# Side-chain replacements in a minibinder against a Clostridium ImmA/IrrE peptidase

The target is a Clostridium ImmA/IrrE family metallo-endopeptidase, or possibly one domain of it: MILKDPVIKKLIKLANKKNMKVKLVDFKAHRGLLKGNRIGIDSKLNIDDLRYTLAHELAHAYLHIDKGDTIRSELHEEYEEQANRTANLIIDLLSLDNNTIDL

The starting binder has 86 residues: DEEEFEEFIEKIASKITIKIFKLMLKAAKEPKDKKKKKKILKLIKKTGISLEDGIEVFLLFMSLKKVFKKYTVKELIQAAFFLVNQ

In silico complex, binder last:
Amino acid sequence: MILKDPVIKKLIKLANKKNMKVKLVDFKAHRGLLKGNRIGIDSKLNIDDLRYTLAHELAHAYLHIDKGDTIRSELHEEYEEQANRTANLIIDLLSLDNNTIDL
Amino acid sequence: DEEEFEEFIEKIASKITIKIFKLMLKAAKEPKDKKKKKKILKLIKKTGISLEDGIEVFLLFMSLKKVFKKYTVKELIQAAFFLVNQ
């Protein structure tokens, strides 16, 4: 069901173009996790949360200042907010493109 | 063939592409405003660039903008398209 979602398919394509591998994982304490070239997304998320979480991690992969290393906490909050806003924009554009076909 | 690559790069870094990316920056700050998002989609279609390719280049442009602050938006867009190797 989730793999049939057109927005998820496009997000996975974008991740693959950046040489990232997306996997659905049964996490206990995470919604999403970016590590190395892998994006793990909690398999229990509903479709909207899965779209957002995947887009969020993908935005981090591009906007990532340090791939897993520590950055000053003030900069992390700024980059997290930027990733959130970017993820929302990507989701909204992909969603509108799929839903406005008939015009 | 022709030097289609150079012509493509100049077309891509046109005023309309700059307008699109500036709108995307504004739309990211205004999540409830669907009007800008619909305008972005319409303008992207006029360029002939797929939405997915436009998003990929935009993400790279944002990354470059954070690092190379003294370059113009046009130069950063040109660099982003070149790096995506389209």

The site is largely helical. The target presents a hydrophobic patch made of L14, Y62, L63, L89, I90, L93, L94 and L96, bordered by charged residues including K10, K17, D92 and D97. The binder covers it with helices 2, 3 and 4. All structures and binding effects described here are computed estimates, which only experiments could confirm. Each design is made from, and compared with, the best one so far, called the working design.

1. Do E56Q and Q78K reduce the binder's affinity for the target? Binder E56, on helix 4, forms a salt bridge with target K17, while Q78, on helix 5, has no lasting contact. No, predicted affinity increases, and both replacements enter the working design. Q56 gives up the salt bridge but lies against both K17 and Y62 of the target, and K78 stays out of the interface. A neutral amide may suit this partly aromatic spot, though neither replacement is tested alone.

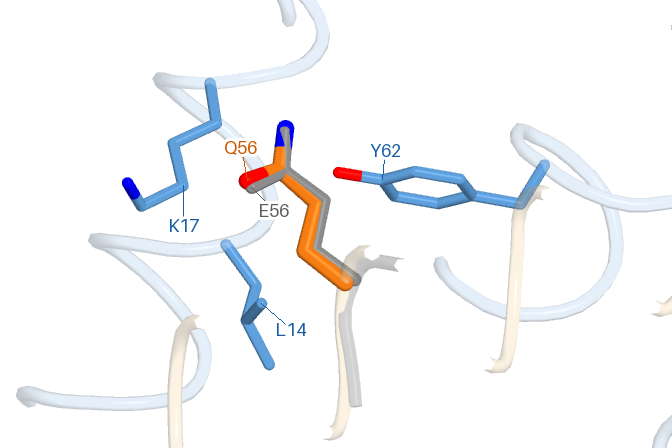
E56Q beside target L14, K17 and Y62, with the old side chain in gray, the new one in orange and target residues in blue. Dashes in these pictures mark polar contacts in a single prediction; a bond that most other predictions lack is treated as absent in the text.

2. What is the expected binding outcome of L41K, which replaces a helix 3 leucine resting on target L93 and L96? Probably greatly diminished binding, so the leucine stays. The binder no longer has a reliably predicted position on the target. A likely reason is that lysine brings a charge to a pair of leucines that are better covered by a branched, nonpolar side chain.

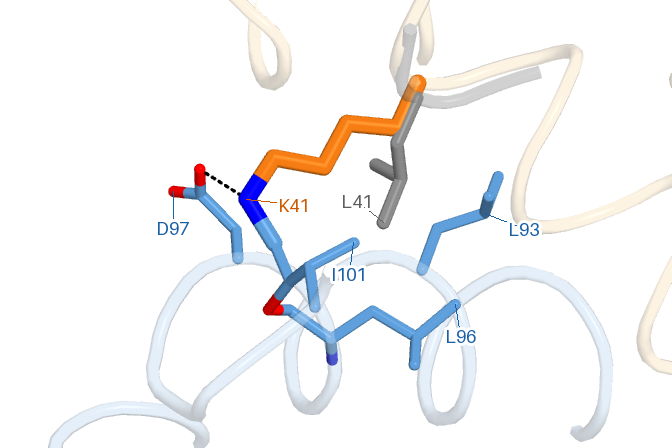
L41K beside target L93, L96, D97 and I101.

3. Is binding impaired by L51F, Q56F and L59F? Along binder helix 4, L51 touches target L93, L94 and D97, Q56 touches K17 and Y62, and L59 touches Y62 and I90. Yes, it is predicted to be severely impaired, and the design is dropped. No dependable complex emerges. Three phenyl rings may be too bulky for this closely fitted helix face, even though they are hydrophobic.

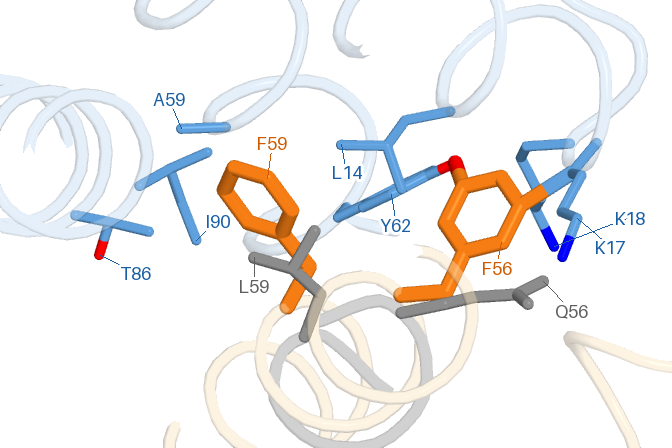
L59F and Q56F among target L14, K17, K18, A59, Y62, T86 and I90.

4. Do L41Y, F58L and K66L bring about stronger binding than that of the working design? Binder L41 covers target L93 and L96, F58 covers L89, and K66 lies against Y79. No, modelled binding weakens, and none is kept. Y41 touches target L96 and hydrogen-bonds to D97 and T100, but leaves L93. L58 only grazes target L89, and L66 only grazes target L63, K67 and Q82. Binder M24 and A28 lose L89, and K37 loses L93. Although binder I55 gains L93 and Q56 gains a hydrogen bond to Y62, the new contacts apparently cannot make up for poorer coverage of the target's leucines.

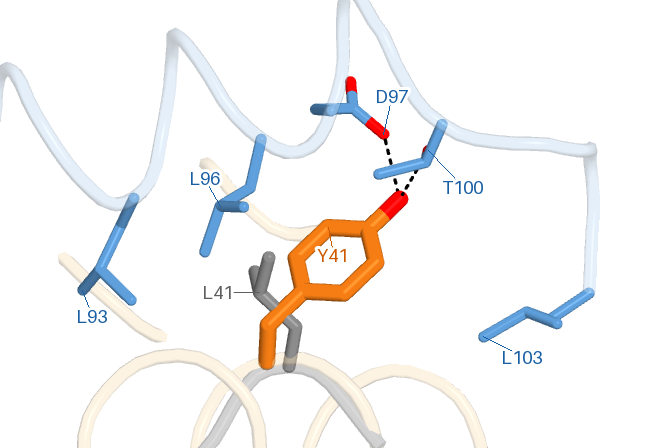
L41Y beside target L93, L96, D97, T100 and L103.

5. Do E52A and L59I tend to improve or spoil binding, given that binder E52 pairs with target K10 and binder L59 sits on Y62 and I90? They spoil it badly in the prediction, and the working design stands. The binder's placement becomes uncertain. Alanine cannot form the salt bridge, and isoleucine branches nearer the backbone than leucine does, so lost charge, altered shape or both could be responsible.

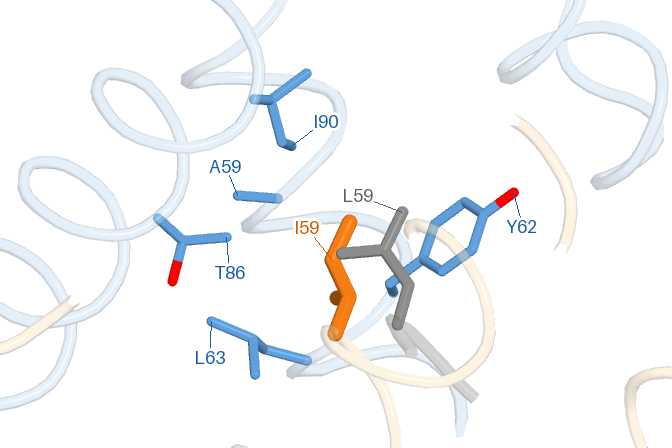
L59I among target A59, Y62, L63, T86 and I90.

6. Do K37G and E52A hurt binding? Binder K37, on helix 3, lies across target L89 and L93 and forms a salt bridge with D92, while E52 forms one with target K10. Yes, they are expected to hurt it greatly, and both are discarded. No convincing bound arrangement remains. The design removes the binder's half of both charge pairs, and glycine may also loosen the helix and leave the leucines uncovered.

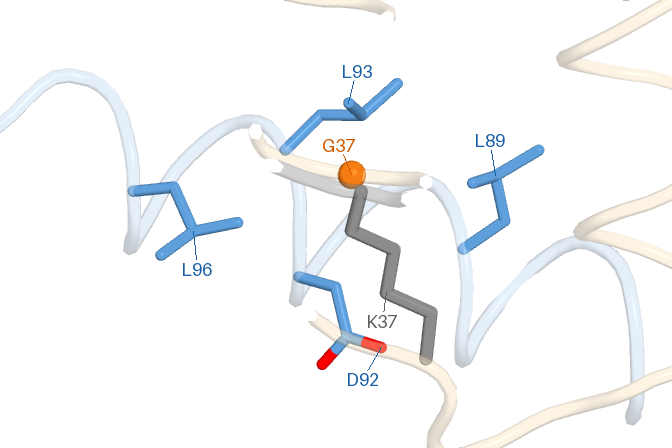
K37G opposite target L89, D92, L93 and L96.

7. Do K37Y, E52Q and Q56W reduce affinity? Binder K37 meets target L89, D92 and L93, E52 meets K10, and Q56 meets K17 and Y62. Yes, computed affinity falls sharply, so the working design is unchanged. The new contacts cannot be read with confidence. Tyrosine and glutamine can form hydrogen bonds but lack the charges for salt bridges, and tryptophan may crowd its neighbours.

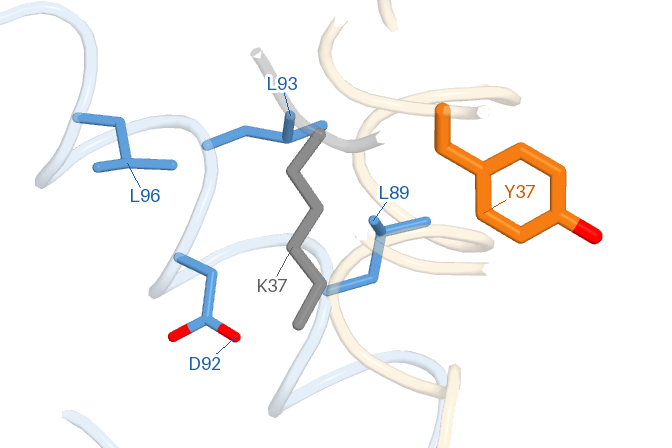
K37Y, laid onto the earlier design's pose, with target L89, D92, L93 and L96.

8. What is the expected binding outcome of A28K and E52D, where binder A28, on helix 2, touches target R85 and L89, and E52 pairs with K10? Probably much weaker binding, and neither is retained. K28 lies against target R85 and T86, and both it and binder M24 lose L89. The shorter D52 pairs with target K13 instead of K10. Placing lysine beside arginine, uncovering L89 and shifting the salt bridge are all plausible costs.

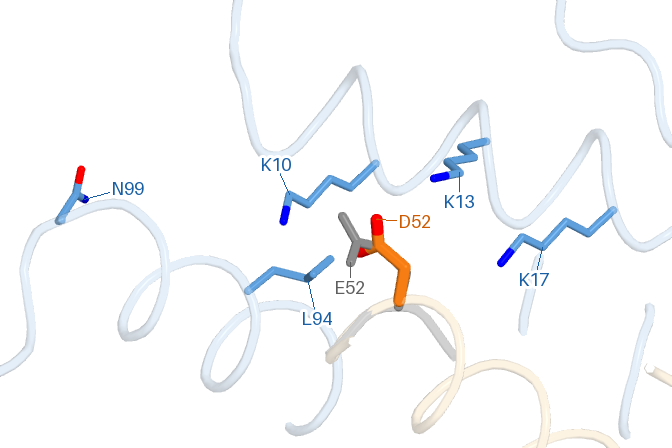
E52D near target K10, K13, K17, L94 and N99.

9. Is binding impaired by E52K, D53H and K66E? Binder E52 and D53 form salt bridges with target K10 and K17 respectively, and K66 rests on target Y79. Yes, modelled binding is heavily impaired, and the design is set aside. The prediction does not settle on a bound structure. Removing two acids that face lysines, and making one of them positive, could turn attraction into repulsion, but this design cannot separate the three replacements.

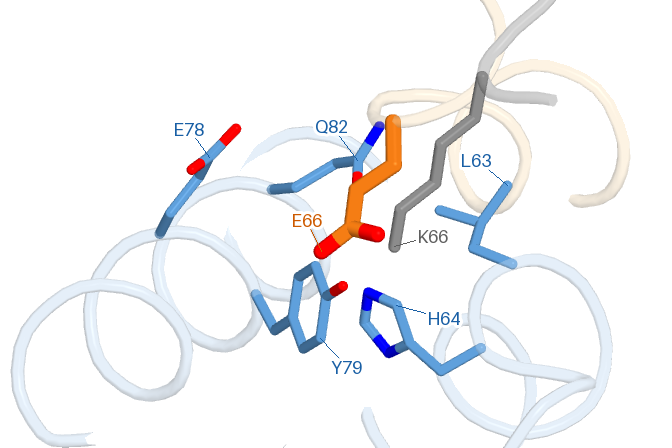
K66E, laid onto the earlier design's pose, with target L63, H64, E78, Y79 and Q82.

10. Does A27L, which replaces a helix 2 alanine that only brushes target L89, give stronger binding than the working design has? No, predicted binding weakens greatly, and alanine stays. There is no trustworthy complex to inspect. A light contact need not mean spare room, and leucine may collide with the target or disturb the packing of the binder's own helices.

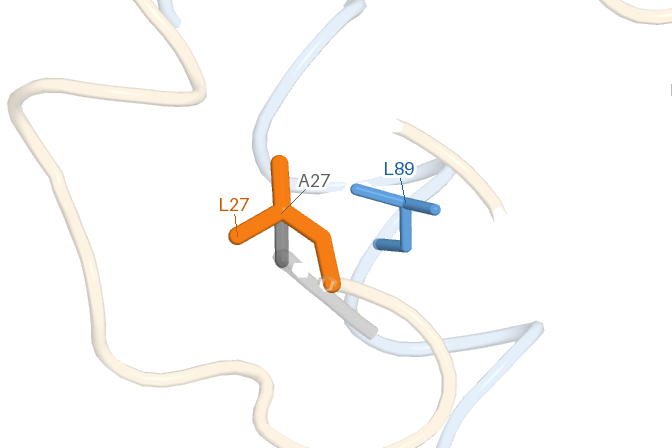
A27L next to target L89.

11. Does A27L combined with M62I tend to improve or spoil binding? Binder A27 skims target L89, and M62, on helix 4, leans on target L63. The pair is predicted to spoil it severely and is not kept. The binder again lacks a clear placement. Since A27L alone causes a large predicted loss, this design says little about isoleucine at position 62.

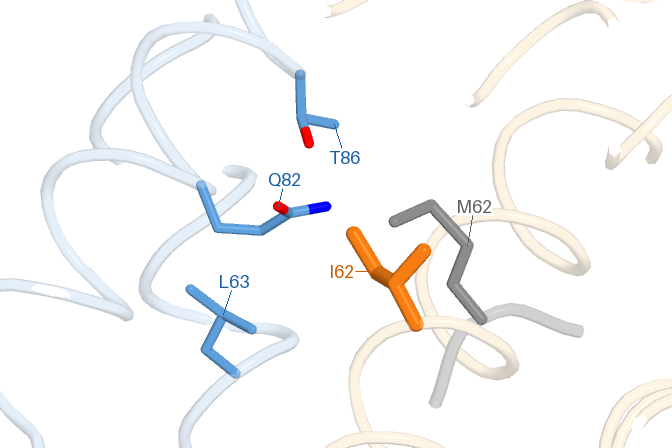
M62I beside target L63, Q82 and T86.

12. Do D53E, Q56H and L59Y hurt binding? Binder D53 pairs with target K17, Q56 touches K17 and Y62, and L59 nestles against Y62 and I90. Yes, they hurt computed binding greatly, and all are dropped. The bound geometry is unresolved. Tyrosine may force a large ring and a hydroxyl into a space suited to leucine, although the other two replacements could contribute.

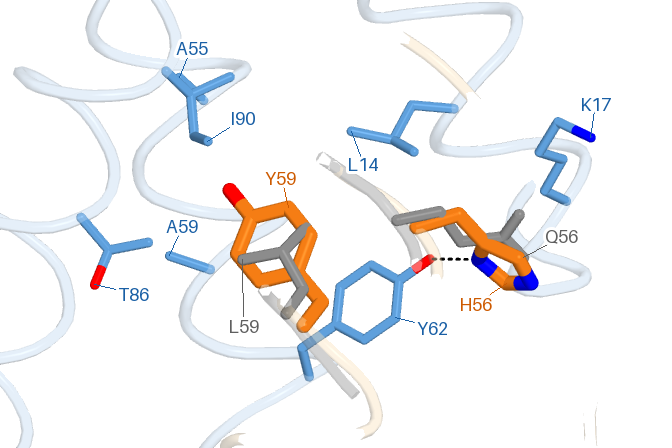
L59Y and Q56H among target L14, K17, A55, A59, Y62, T86 and I90.

13. Do A28F, Q56A and S63M reduce affinity? Binder A28 contacts target R85 and L89, Q56 contacts K17 and Y62, and binder S63 contacts target L63. No, predicted affinity seems about steady, and the working design is retained. F28 lies on target R85 and T86, A56 keeps only Y62, and M63 reaches L63 and I65. Elsewhere, binder M24 loses L89, I55 trades I90 for L93, and E52 loses its K10 salt bridge while touching K13. The gains and losses may roughly cancel.

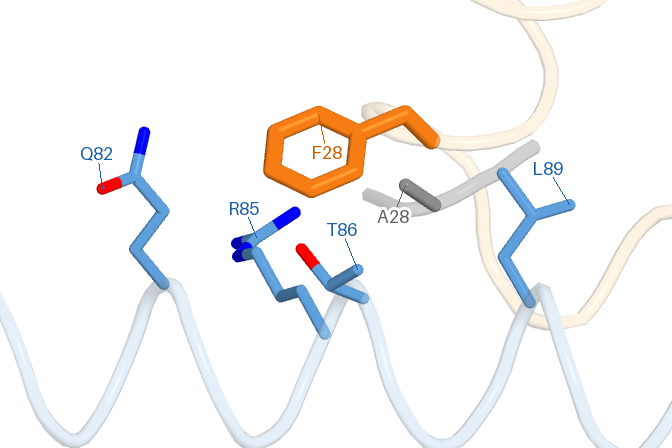
A28F beside target Q82, R85, T86 and L89.

14. What is the expected binding outcome of I40R and D53E, when binder I40, on helix 3, sits against target L93 and D53 pairs with K17? Probably far poorer binding, so neither is adopted. No bound position is predicted with any certainty. Burying arginine against a leucine is a likely cost, but the longer acid at position 53 is never tested alone and cannot be cleared.

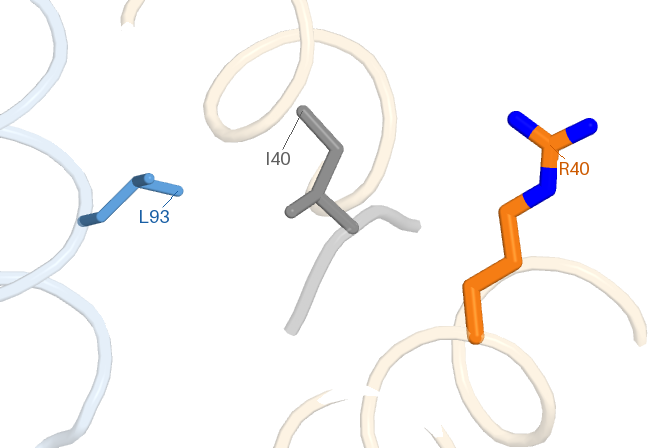
I40R, laid onto the earlier design's pose, with target L93.

15. Is binding impaired by K66E alone, which reverses the charge of the helix 4 lysine lying against target Y79? Not at all; it is predicted to be enhanced, and E66 joins the working design. The glutamate leaves Y79 and makes only glancing contact with target Q82, so contacts do not explain the gain. A better local charge balance is one possibility. The result also suggests that the loss in design 9 stems from E52K, D53H or both.

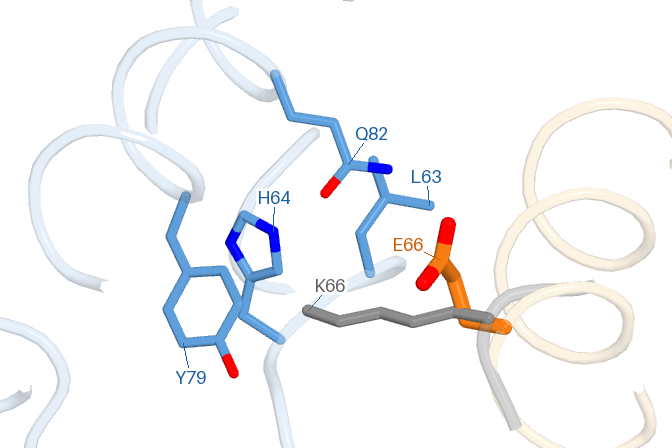
K66E near target L63, H64, Y79 and Q82.

16. Do V67K on helix 4 and L83Q and V84A on helix 5, all at binder positions without lasting target contact, bring about stronger binding than that of the working design? Yes, stronger binding is predicted, and all three are carried forward. Binder K67 just reaches target D66, while Q83 and A84 remain off the interface. A weak charge attraction may help, as may a less hydrophobic helix 5, but the contacts explain little and no single replacement can take the credit.

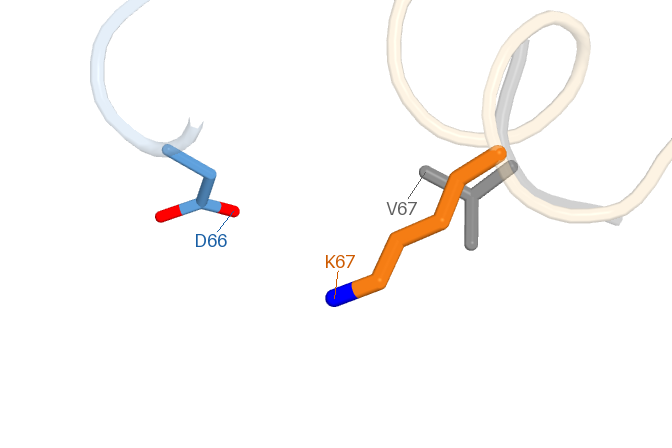
V67K near target D66.

The best design overall carries E56Q, K66E, V67K, Q78K, L83Q and V84A. It has a confidently modelled interface and is predicted to bind far better than the starting binder: DEEEFEEFIEKIASKITIKIFKLMLKAAKEPKDKKKKKKILKLIKKTGISLEDGIQVFLLFMSLKEKFKKYTVKELIKAAFFQANQ

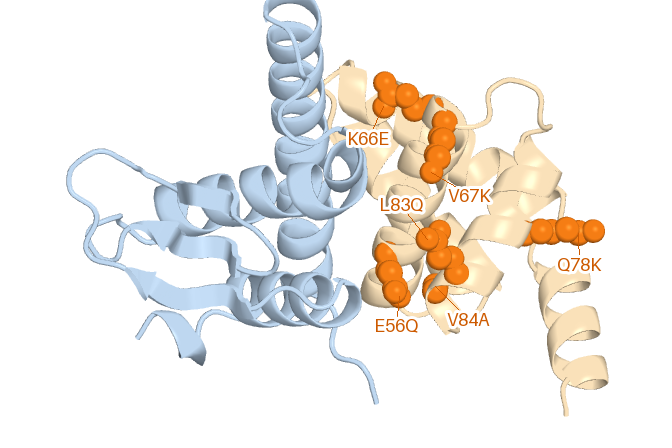
The whole final complex, with the target in pale blue, the binder in pale orange and the side chains that differ from the start as orange spheres.

What does this target want from a binder? The predictions favor closely fitted nonpolar side chains over its hydrophobic patch. Binder M24, A28 and F58 cover target L89, while I40 and L41 cover L93, with L41 extending to L96. On helix 4, binder L51, I55, L59 and M62 together cover target L14, Y62, L63, I90 and L94.

Around that patch, they favor complementary charges: binder K37 for target D92, E52 for K10 and D53 for K17. Every design that replaces one of these fares much worse, although always alongside other replacements, and design 13 loses the K10 bridge at no net cost. The predicted gains come from the rim and beyond. Glutamate at binder position 66 helps on its own, while glutamine at 56 and lysine at 67 belong to favorable combinations.

The predictions argue most directly against lysine at binder position 41 and leucine in place of the small A27. With less certainty, they also discourage a charge at 40, aromatic or beta-branched side chains at 59, and trading coverage of target L89 and L93 for extra hydrogen bonds.